# Minibinder design review: dUTP diphosphatase

The target was dUTP diphosphatase.

Target sequence: MELKVKKLVPEAVLPQKNHITDSGFDLYSVEDRTLRTGERTCIRTGIACMFPQGFGGEIRGRSGLTTKTGLMVLQGTIDSDYRGELLVIVHNLGEEYTIHKGDRIAQLIIEKIYPFSVVECEDFSTETTRGTNGFGSSGK

Starting minibinder: SRELSPAERRANRILALMVERFRQFVARAAAEGRSPEDAYAAWFGSPEFRTFRQLLAQPIRELYSQ

This is the structural model for those sequences.
Amino acid sequence: MELKVKKLVPEAVLPQKNHITDSGFDLYSVEDRTLRTGERTCIRTGIACMFPQGFGGEIRGRSGLTTKTGLMVLQGTIDSDYRGELLVIVHNLGEEYTIHKGDRIAQLIIEKIYPFSVVECEDFSTETTRGTNGFGSSGK
Amino acid sequence: SRELSPAERRANRILALMVERFRQFVARAAAEGRSPEDAYAAWFGSPEFRTFRQLLAQPIRELYSQ
Repeated sequence: MELKVKKLVPEAVLPQKNHITDSGFDLYSVEDRTLRTGERTCIRTGIACMFPQGFGGEIRGRSGLTTKTGLMVLQGTIDSDYRGELLVIVHNLGEEYTIHKGDRIAQLIIEKIYPFSVVECEDFSTETTRGTNGFGSSGK
Repeated sequence: SRELSPAERRANRILALMVERFRQFVARAAAEGRSPEDAYAAWFGSPEFRTFRQLLAQPIRELYSQ
């Protein structure tokens, strides 16, 4: 099963796993950006993805970066049909921090999307033989 | 031009409140002798941060769906 990725600029780095057991692919910055305390902005990755049918993505932060610097990645879902550039939304809670081109700034997790429908239900017991009946201890 | 969307404005309000609470949390941890890294880890693992993350879920989803 393939994740098709388009580079939007030549210097973009394709998503990569560091270890085969990792659940996420590293995402890399294509820009230099200095962030003040409290600043929220989008950091470019220079890539767009085509998720396989029935799959979407989640952008997550890297825990070591966040706990060391206070640079928070806003975790969010990337819809299955999204074809635009993957942007990493960051919010800097820590001291001034500079992101450099080529830095690993987030991870992308591929998730299967299940096509559930929501149906309102008044009573769960309509699907069980035990819903309204107790079995008395005197059942013989 | 770049005007803020309703989702961006809502996210920014929630984030501003979170910055205030985070600063209070880190200041308290520092008064107790904890390192910045320990304080940040404790904040990001805290129930209060989880509440902020829940409040941010919908506006952030809208931001990523641009």

All structures were computer models, and every effect on binding was predicted from them rather than measured.

## 1. Y64L

The first variant carried Y64L, and its predicted binding dropped sharply. On the binder's third helix, Y64 had rested against target I59, G76, I78 and I89 while hydrogen bonding to the backbone of L74 and I89. Leucine is hydrophobic but shorter, and its side chain cannot form hydrogen bonds. The variant could not be placed reliably on the target, suggesting that this site needed more than a greasy side chain.

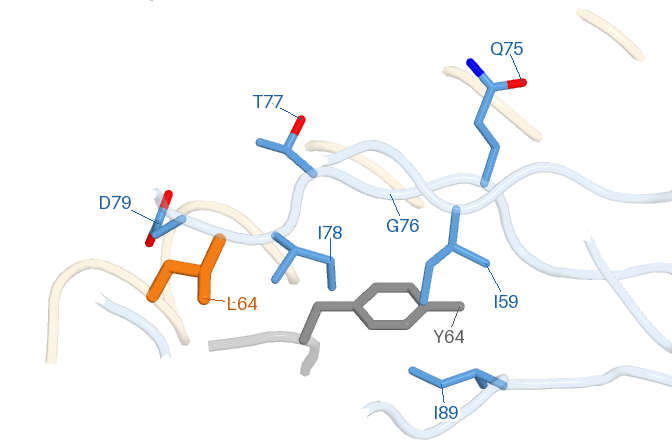
Y64L laid onto the earlier pose near target I59, G76, I78 and I89, with the old side chain gray, the new one orange and target residues blue. Each close-up shows one of several predicted models, with close polar atoms joined by dashes; some don't hold up in repeat predictions, and the text doesn't count them.

## 2. Y40E

In simulations of the complex, the Y40E variant bound far less favorably than the parent sequence. Y40, on the binder's second helix, had covered target T67, T69 and G70, where a helix runs into a loop. Glutamate left the binding position uncertain, probably because a flexible, charged side chain was a poor substitute for a broad ring.

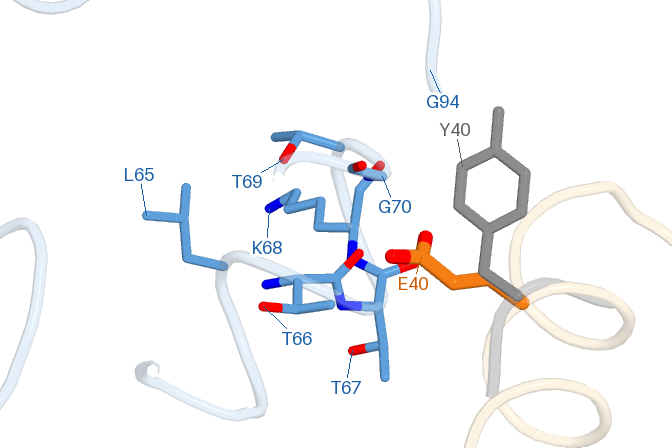
Y40E superimposed on the earlier pose, with target T67, K68, T69 and G70.

## 3. Y64R

Following Y64R, predicted binding was greatly reduced. Arginine has length and hydrogen-bond donors, but here it would bring a positive charge among the target's isoleucines. No dependable pose emerged, so reach and polarity apparently could not replace the tyrosine either.

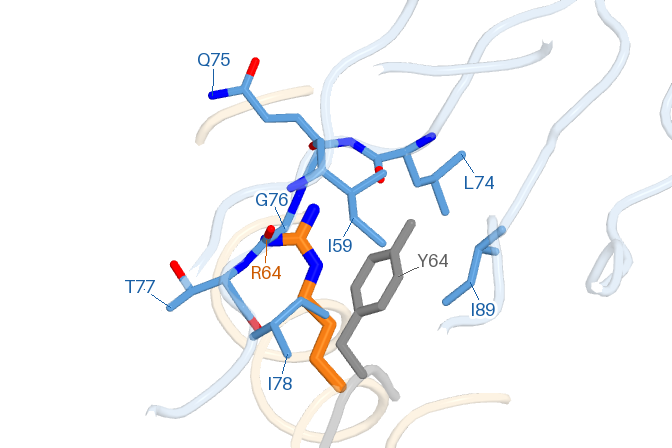
Y64R laid onto the earlier pose among target I59, L74, G76, I78 and I89.

## 4. S65A

With S65A, modelled binding held steady. S65, at the end of the binder's third helix, had formed a hydrogen bond with target D79, which alanine only grazed. That bond seemed to contribute little, as is common when water can take a side chain's place. The parent sequence kept serine.

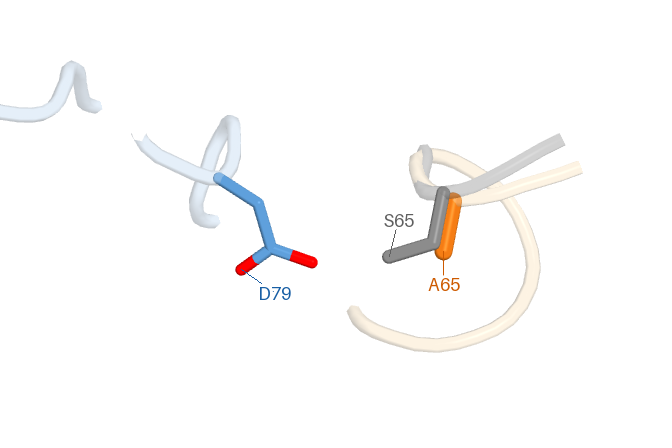
S65A beside target D79.

## 5. N12D

The N12D variant bound far more favorably than the parent sequence in simulation. On the binder's first helix, N12 had hydrogen bonded to R40 on a target strand. Aspartate, nearly the same shape but negatively charged, turned that contact into a salt bridge, the likely source of the gain.

Binder L15 also picked up target L74, and binder V19 reached target L93. Meanwhile, binder R61 lost target T77 and its salt bridge to D79, and binder S65 lost its bond to D79, so those contacts looked dispensable. N12D was carried into the parent sequence.

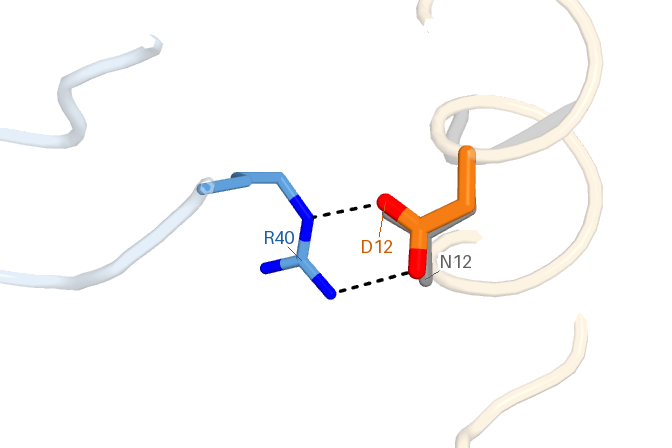
N12D next to target R40.

## 6. L15A

Following L15A, computed binding was much weaker. L15 sat about a turn beyond D12 on the binder's first helix, nestled among target R40, L74 and H91. Alanine favors helices, so the loss more likely came from the space its small methyl group left unfilled. The model found no convincing placement for this variant.

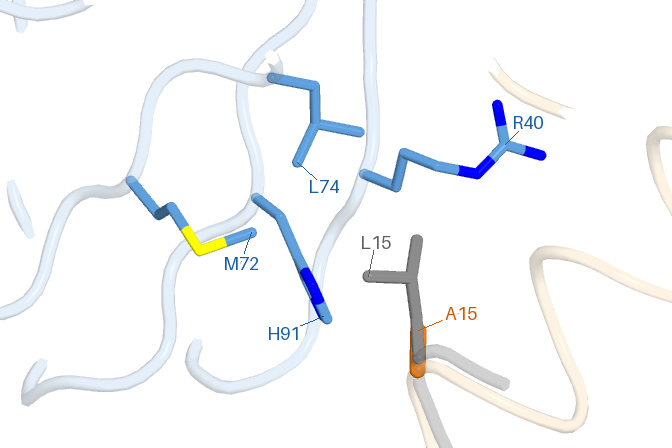
L15A with target R40, M72, L74 and H91.

## 7. F22Y

Swapping in F22Y cut predicted binding steeply. Both rings lay against L93 in a target loop, although the variant lost the contact between binder V19 and that leucine. The added hydroxyl may have been awkward in nonpolar surroundings, but the contacts did not explain so large a drop.

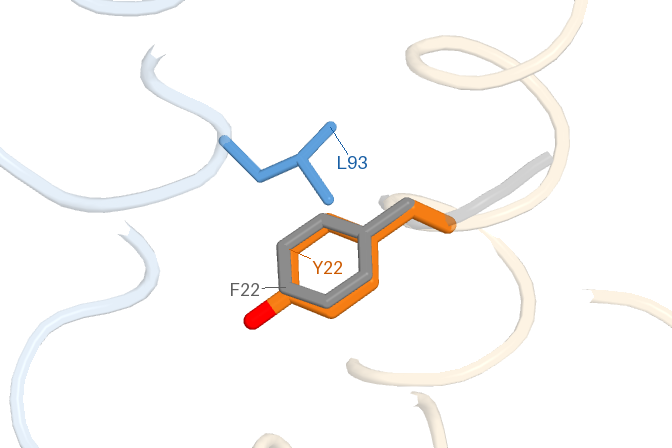
F22Y alongside target L93.

## 8. Q66N

In simulation, the Q66N variant bound far less favorably than the parent sequence. Q66, the binder's last residue, had only brushed target Y82, and the shorter asparagine made no lasting contact. Losing so faint a touch did not account for the result.

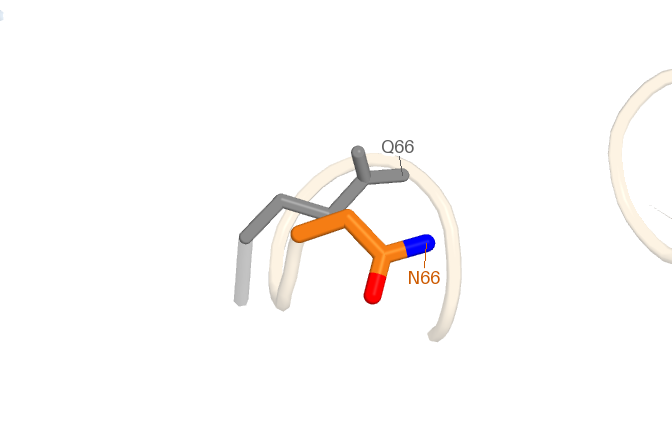
Q66N, with no target residue close enough to be drawn.

## 9. D12L

Following D12L, predicted binding was heavily reduced. Leucine still leaned on target R40 but could not pair with its charge. Binder E8 also lost its salt bridge to R40, binder L15 lost touch with R40, and binder V19 left target L93.

The earlier contacts of binder R61 and S65 around target D79 returned without rescuing the variant. Taken together, asparagine, aspartate and leucine pointed to negative charge as the useful feature at position 12.

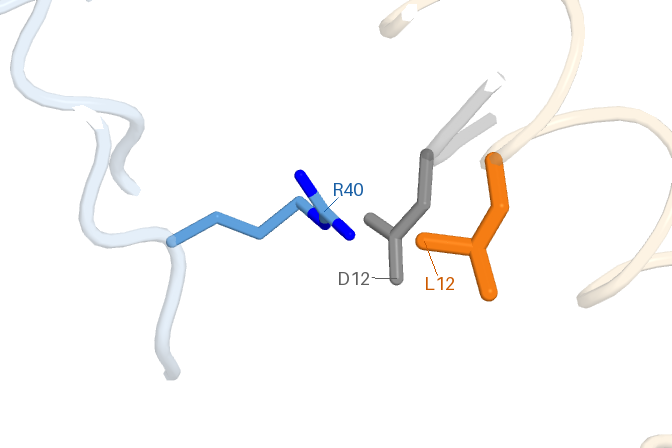
D12L beside target R40.

## 10. F44N

With F44N, modelled binding fell a long way. From the binder's second helix, F44 had spanned target T66, M72 and L93, linking a helix, a strand and a loop. Small, polar asparagine gave no trustworthy pose, presumably because it could not cover this largely nonpolar patch.

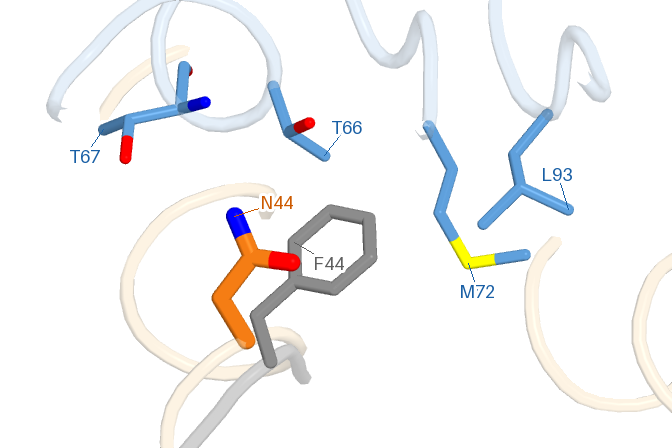
F44N with target T66, T67, M72 and L93.

## 11. I60N

The simulated I60N variant bound much less favorably than the parent sequence. I60, about a turn before Y64 on the binder's third helix, had pressed against target L74. With asparagine, the arrangement of the complex became uncertain. An amide was probably a poor partner for leucine, and asparagine's low helix propensity may have added to the cost.

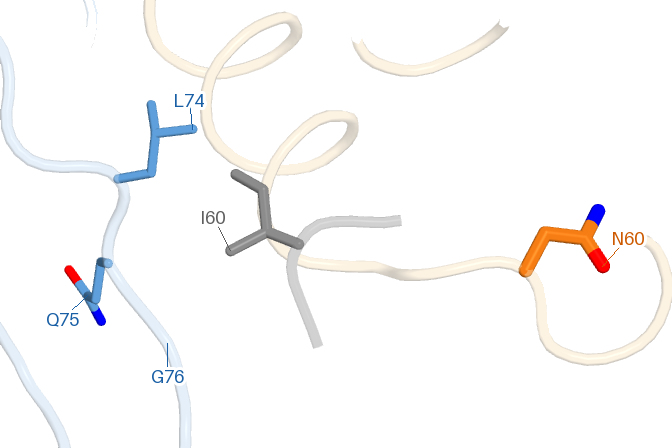
I60N superimposed on the earlier pose, near target L74, Q75 and G76.

## 12. V19T

Following V19T, predicted binding was enhanced. V19, on the binder's first helix, had been in nonpolar contact with target L93. Threonine keeps valine's branched shape but exchanges a methyl for a hydroxyl, and it formed a hydrogen bond with target H91. Adding a polar partner for the histidine without adding bulk plausibly explained the gain. V19T joined N12D in the parent sequence.

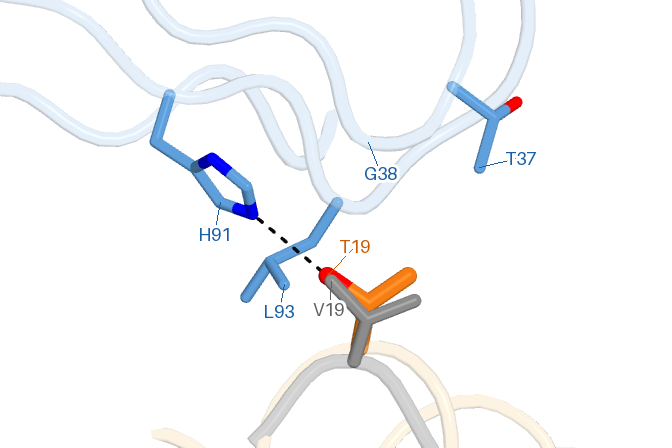
V19T with target T37, G38, H91 and L93.

## 13. S65N

The S65N swap left modelled binding about level. Binder S65 no longer had a persistent partner, whereas asparagine touched target D79 and hydrogen bonded to the backbone of T77 and D79. Binder R61 regained its salt bridge to D79, and binder T19 and Y64 touched target L93 and I59, respectively.

In exchange, binder Y40 lost target K68 and binder R53 lost its bond to target Q75. These changes may have cancelled out, though alanine had also suggested that position 65 mattered little. The swap was not kept.

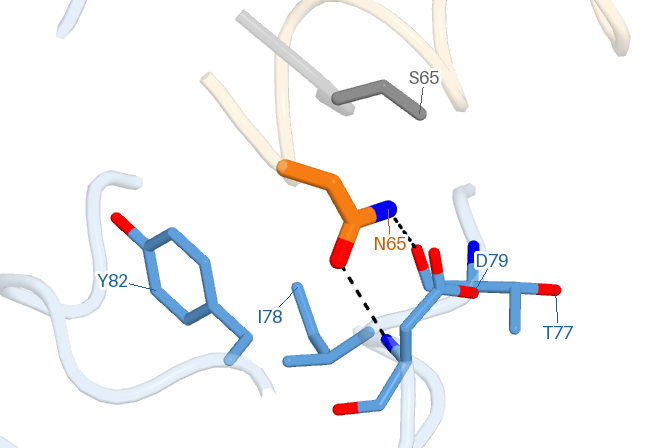
S65N near target T77, I78, D79 and Y82.

## 14. R53E

In simulation, the R53E variant bound about as favorably as the parent sequence. R53, on the binder's third helix, had hydrogen bonded to Q75 in a target loop, while glutamate found no regular partner. Tolerance of a full charge reversal suggested that the bond was of little value. Arginine stayed.

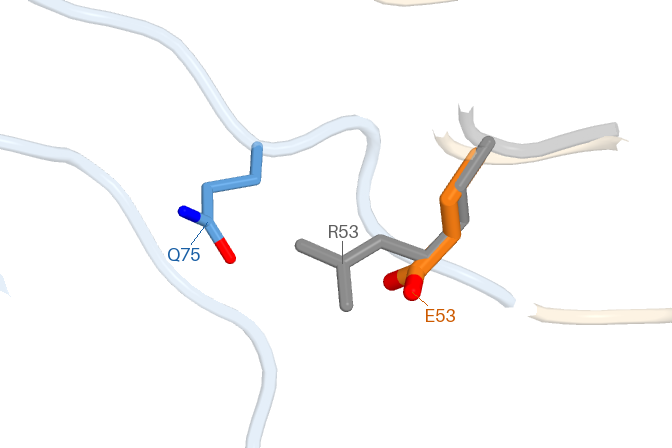
R53E beside target Q75.

## 15. E48V

Following E48V, predicted binding was essentially unaltered. At this position early in the binder's third helix, neither glutamate nor valine engaged the target consistently. A hydrophobic side chain apparently offered nothing without a surface to meet, and the swap was left out.

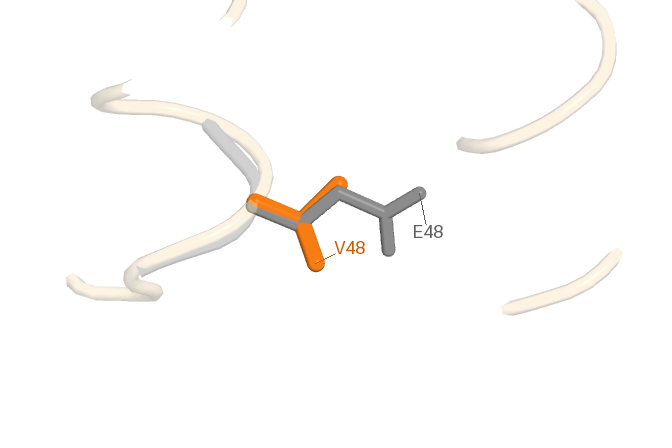
E48V, with no target residue near enough to show.

## 16. Y40L

With Y40L, modelled binding dropped. Leucine touched the same target residues as the binder's tyrosine had: T67, K68, T69 and G70. The identity of the neighbors therefore did not explain the loss, though a flat ring may have covered them more fully. Leucine cost less than glutamate had in an earlier parent sequence, consistent with a site that preferred an uncharged and ideally aromatic side chain.

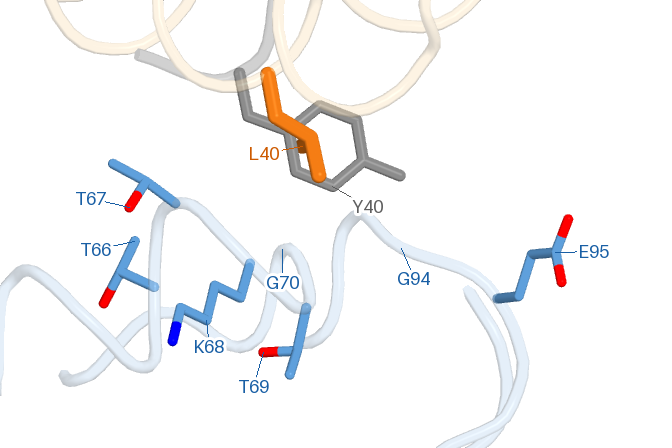
Y40L with target T67, K68, T69 and G70.

## 17. Y64E

The Y64E variant bound far less favorably than the parent sequence in simulation. Glutamate kept contact with target G76 but gave up I78, I89 and the hydrogen bonds to the backbone of L74 and I89. Binder E8 also came away from target R40, and a new contact between binder F44 and target G70 did not compensate.

Nonpolar, positive and negative replacements had now all fared poorly at position 64. The site seemed to depend on tyrosine's combination of a ring and a hydrogen-bonding tip.

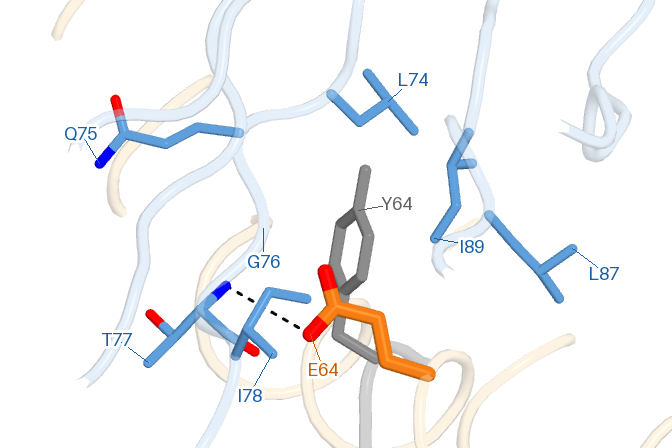
Y64E among target L74, G76, I78 and I89.

## 18. E37K

Following E37K, computed binding was about the same. E37, on the binder's second helix, had skimmed target T67 and K68, and lysine skimmed only T67. Although the swap put a like charge near K68, the position was probably too peripheral for that to matter. Glutamate was retained.

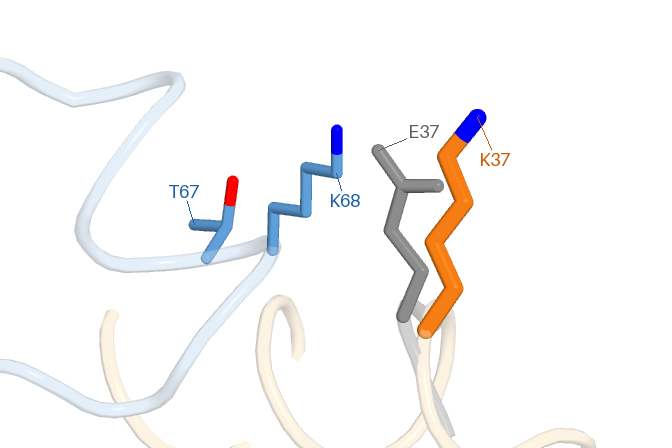
E37K near target T67 and K68.

## 19. L15A

L15A was tried again, now with T19 in the parent sequence, and predicted binding fell sharply. Alanine still touched target H91 but no longer reached R40 or L74, and binder E8 lost its contact and salt bridge with R40. The matching outcome in both backgrounds suggested that leucine's bulk filled this site and perhaps helped hold R40 near the binder's acidic residues.

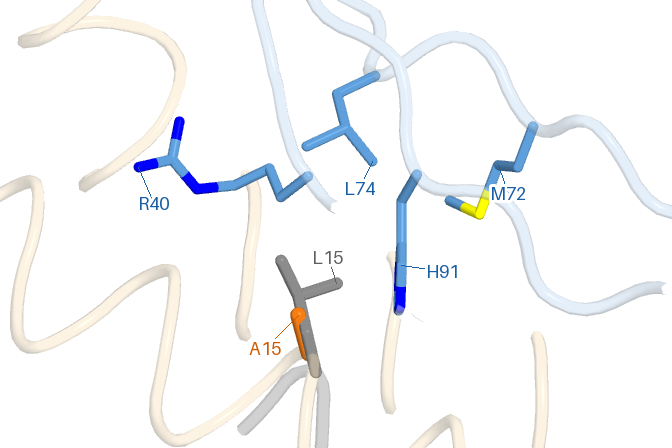
L15A among target R40, M72, L74 and H91.

## The final design

The best design carried N12D and V19T. It was predicted to bind far better than the starting sequence, and its interface was modelled with confidence.

Final minibinder: SRELSPAERRADRILALMTERFRQFVARAAAEGRSPEDAYAAWFGSPEFRTFRQLLAQPIRELYSQ

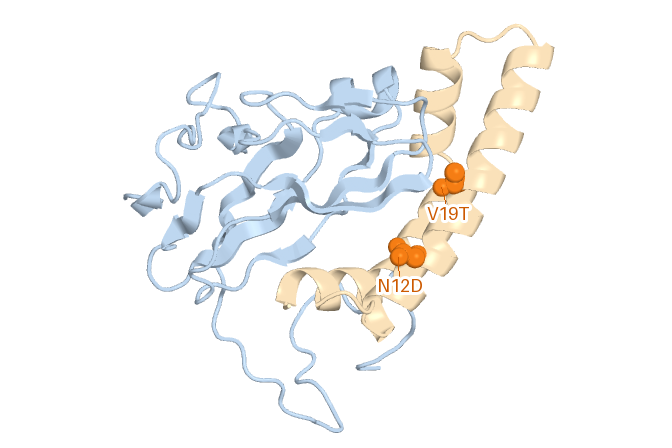
The final complex, with the target pale blue, the binder pale orange and the side chains changed from the start, D12 and T19, as orange spheres.

## What this target wants from a binder

On the binder's first helix, the predictions favored a negative charge facing target R40, supplied by D12 with E8 alongside. They also favored a bulky nonpolar residue at 15, a small hydroxyl-bearing residue at 19 to meet target H91, and phenylalanine over tyrosine at 22.

On the other helices, they favored aromatic rings at binder positions 40 and 44, covering the target's T66–G70 stretch, M72 and L93. Position 60 did better with nonpolar isoleucine against target L74, and position 64 with tyrosine, which reached both the target's isoleucines and its backbone. Binder M18, A41, F49 and L63 also made contact but were never varied.

Swaps at binder positions 37, 48, 53 and 65 made little predicted difference, and extra bonds around target D79 brought no net gain. Shortening Q66 was disfavored for unclear reasons. Above all, the predictions argued against removing the charge at 12, shrinking L15, replacing Y64, or putting charged or amide side chains in place of Y40, F44 and I60.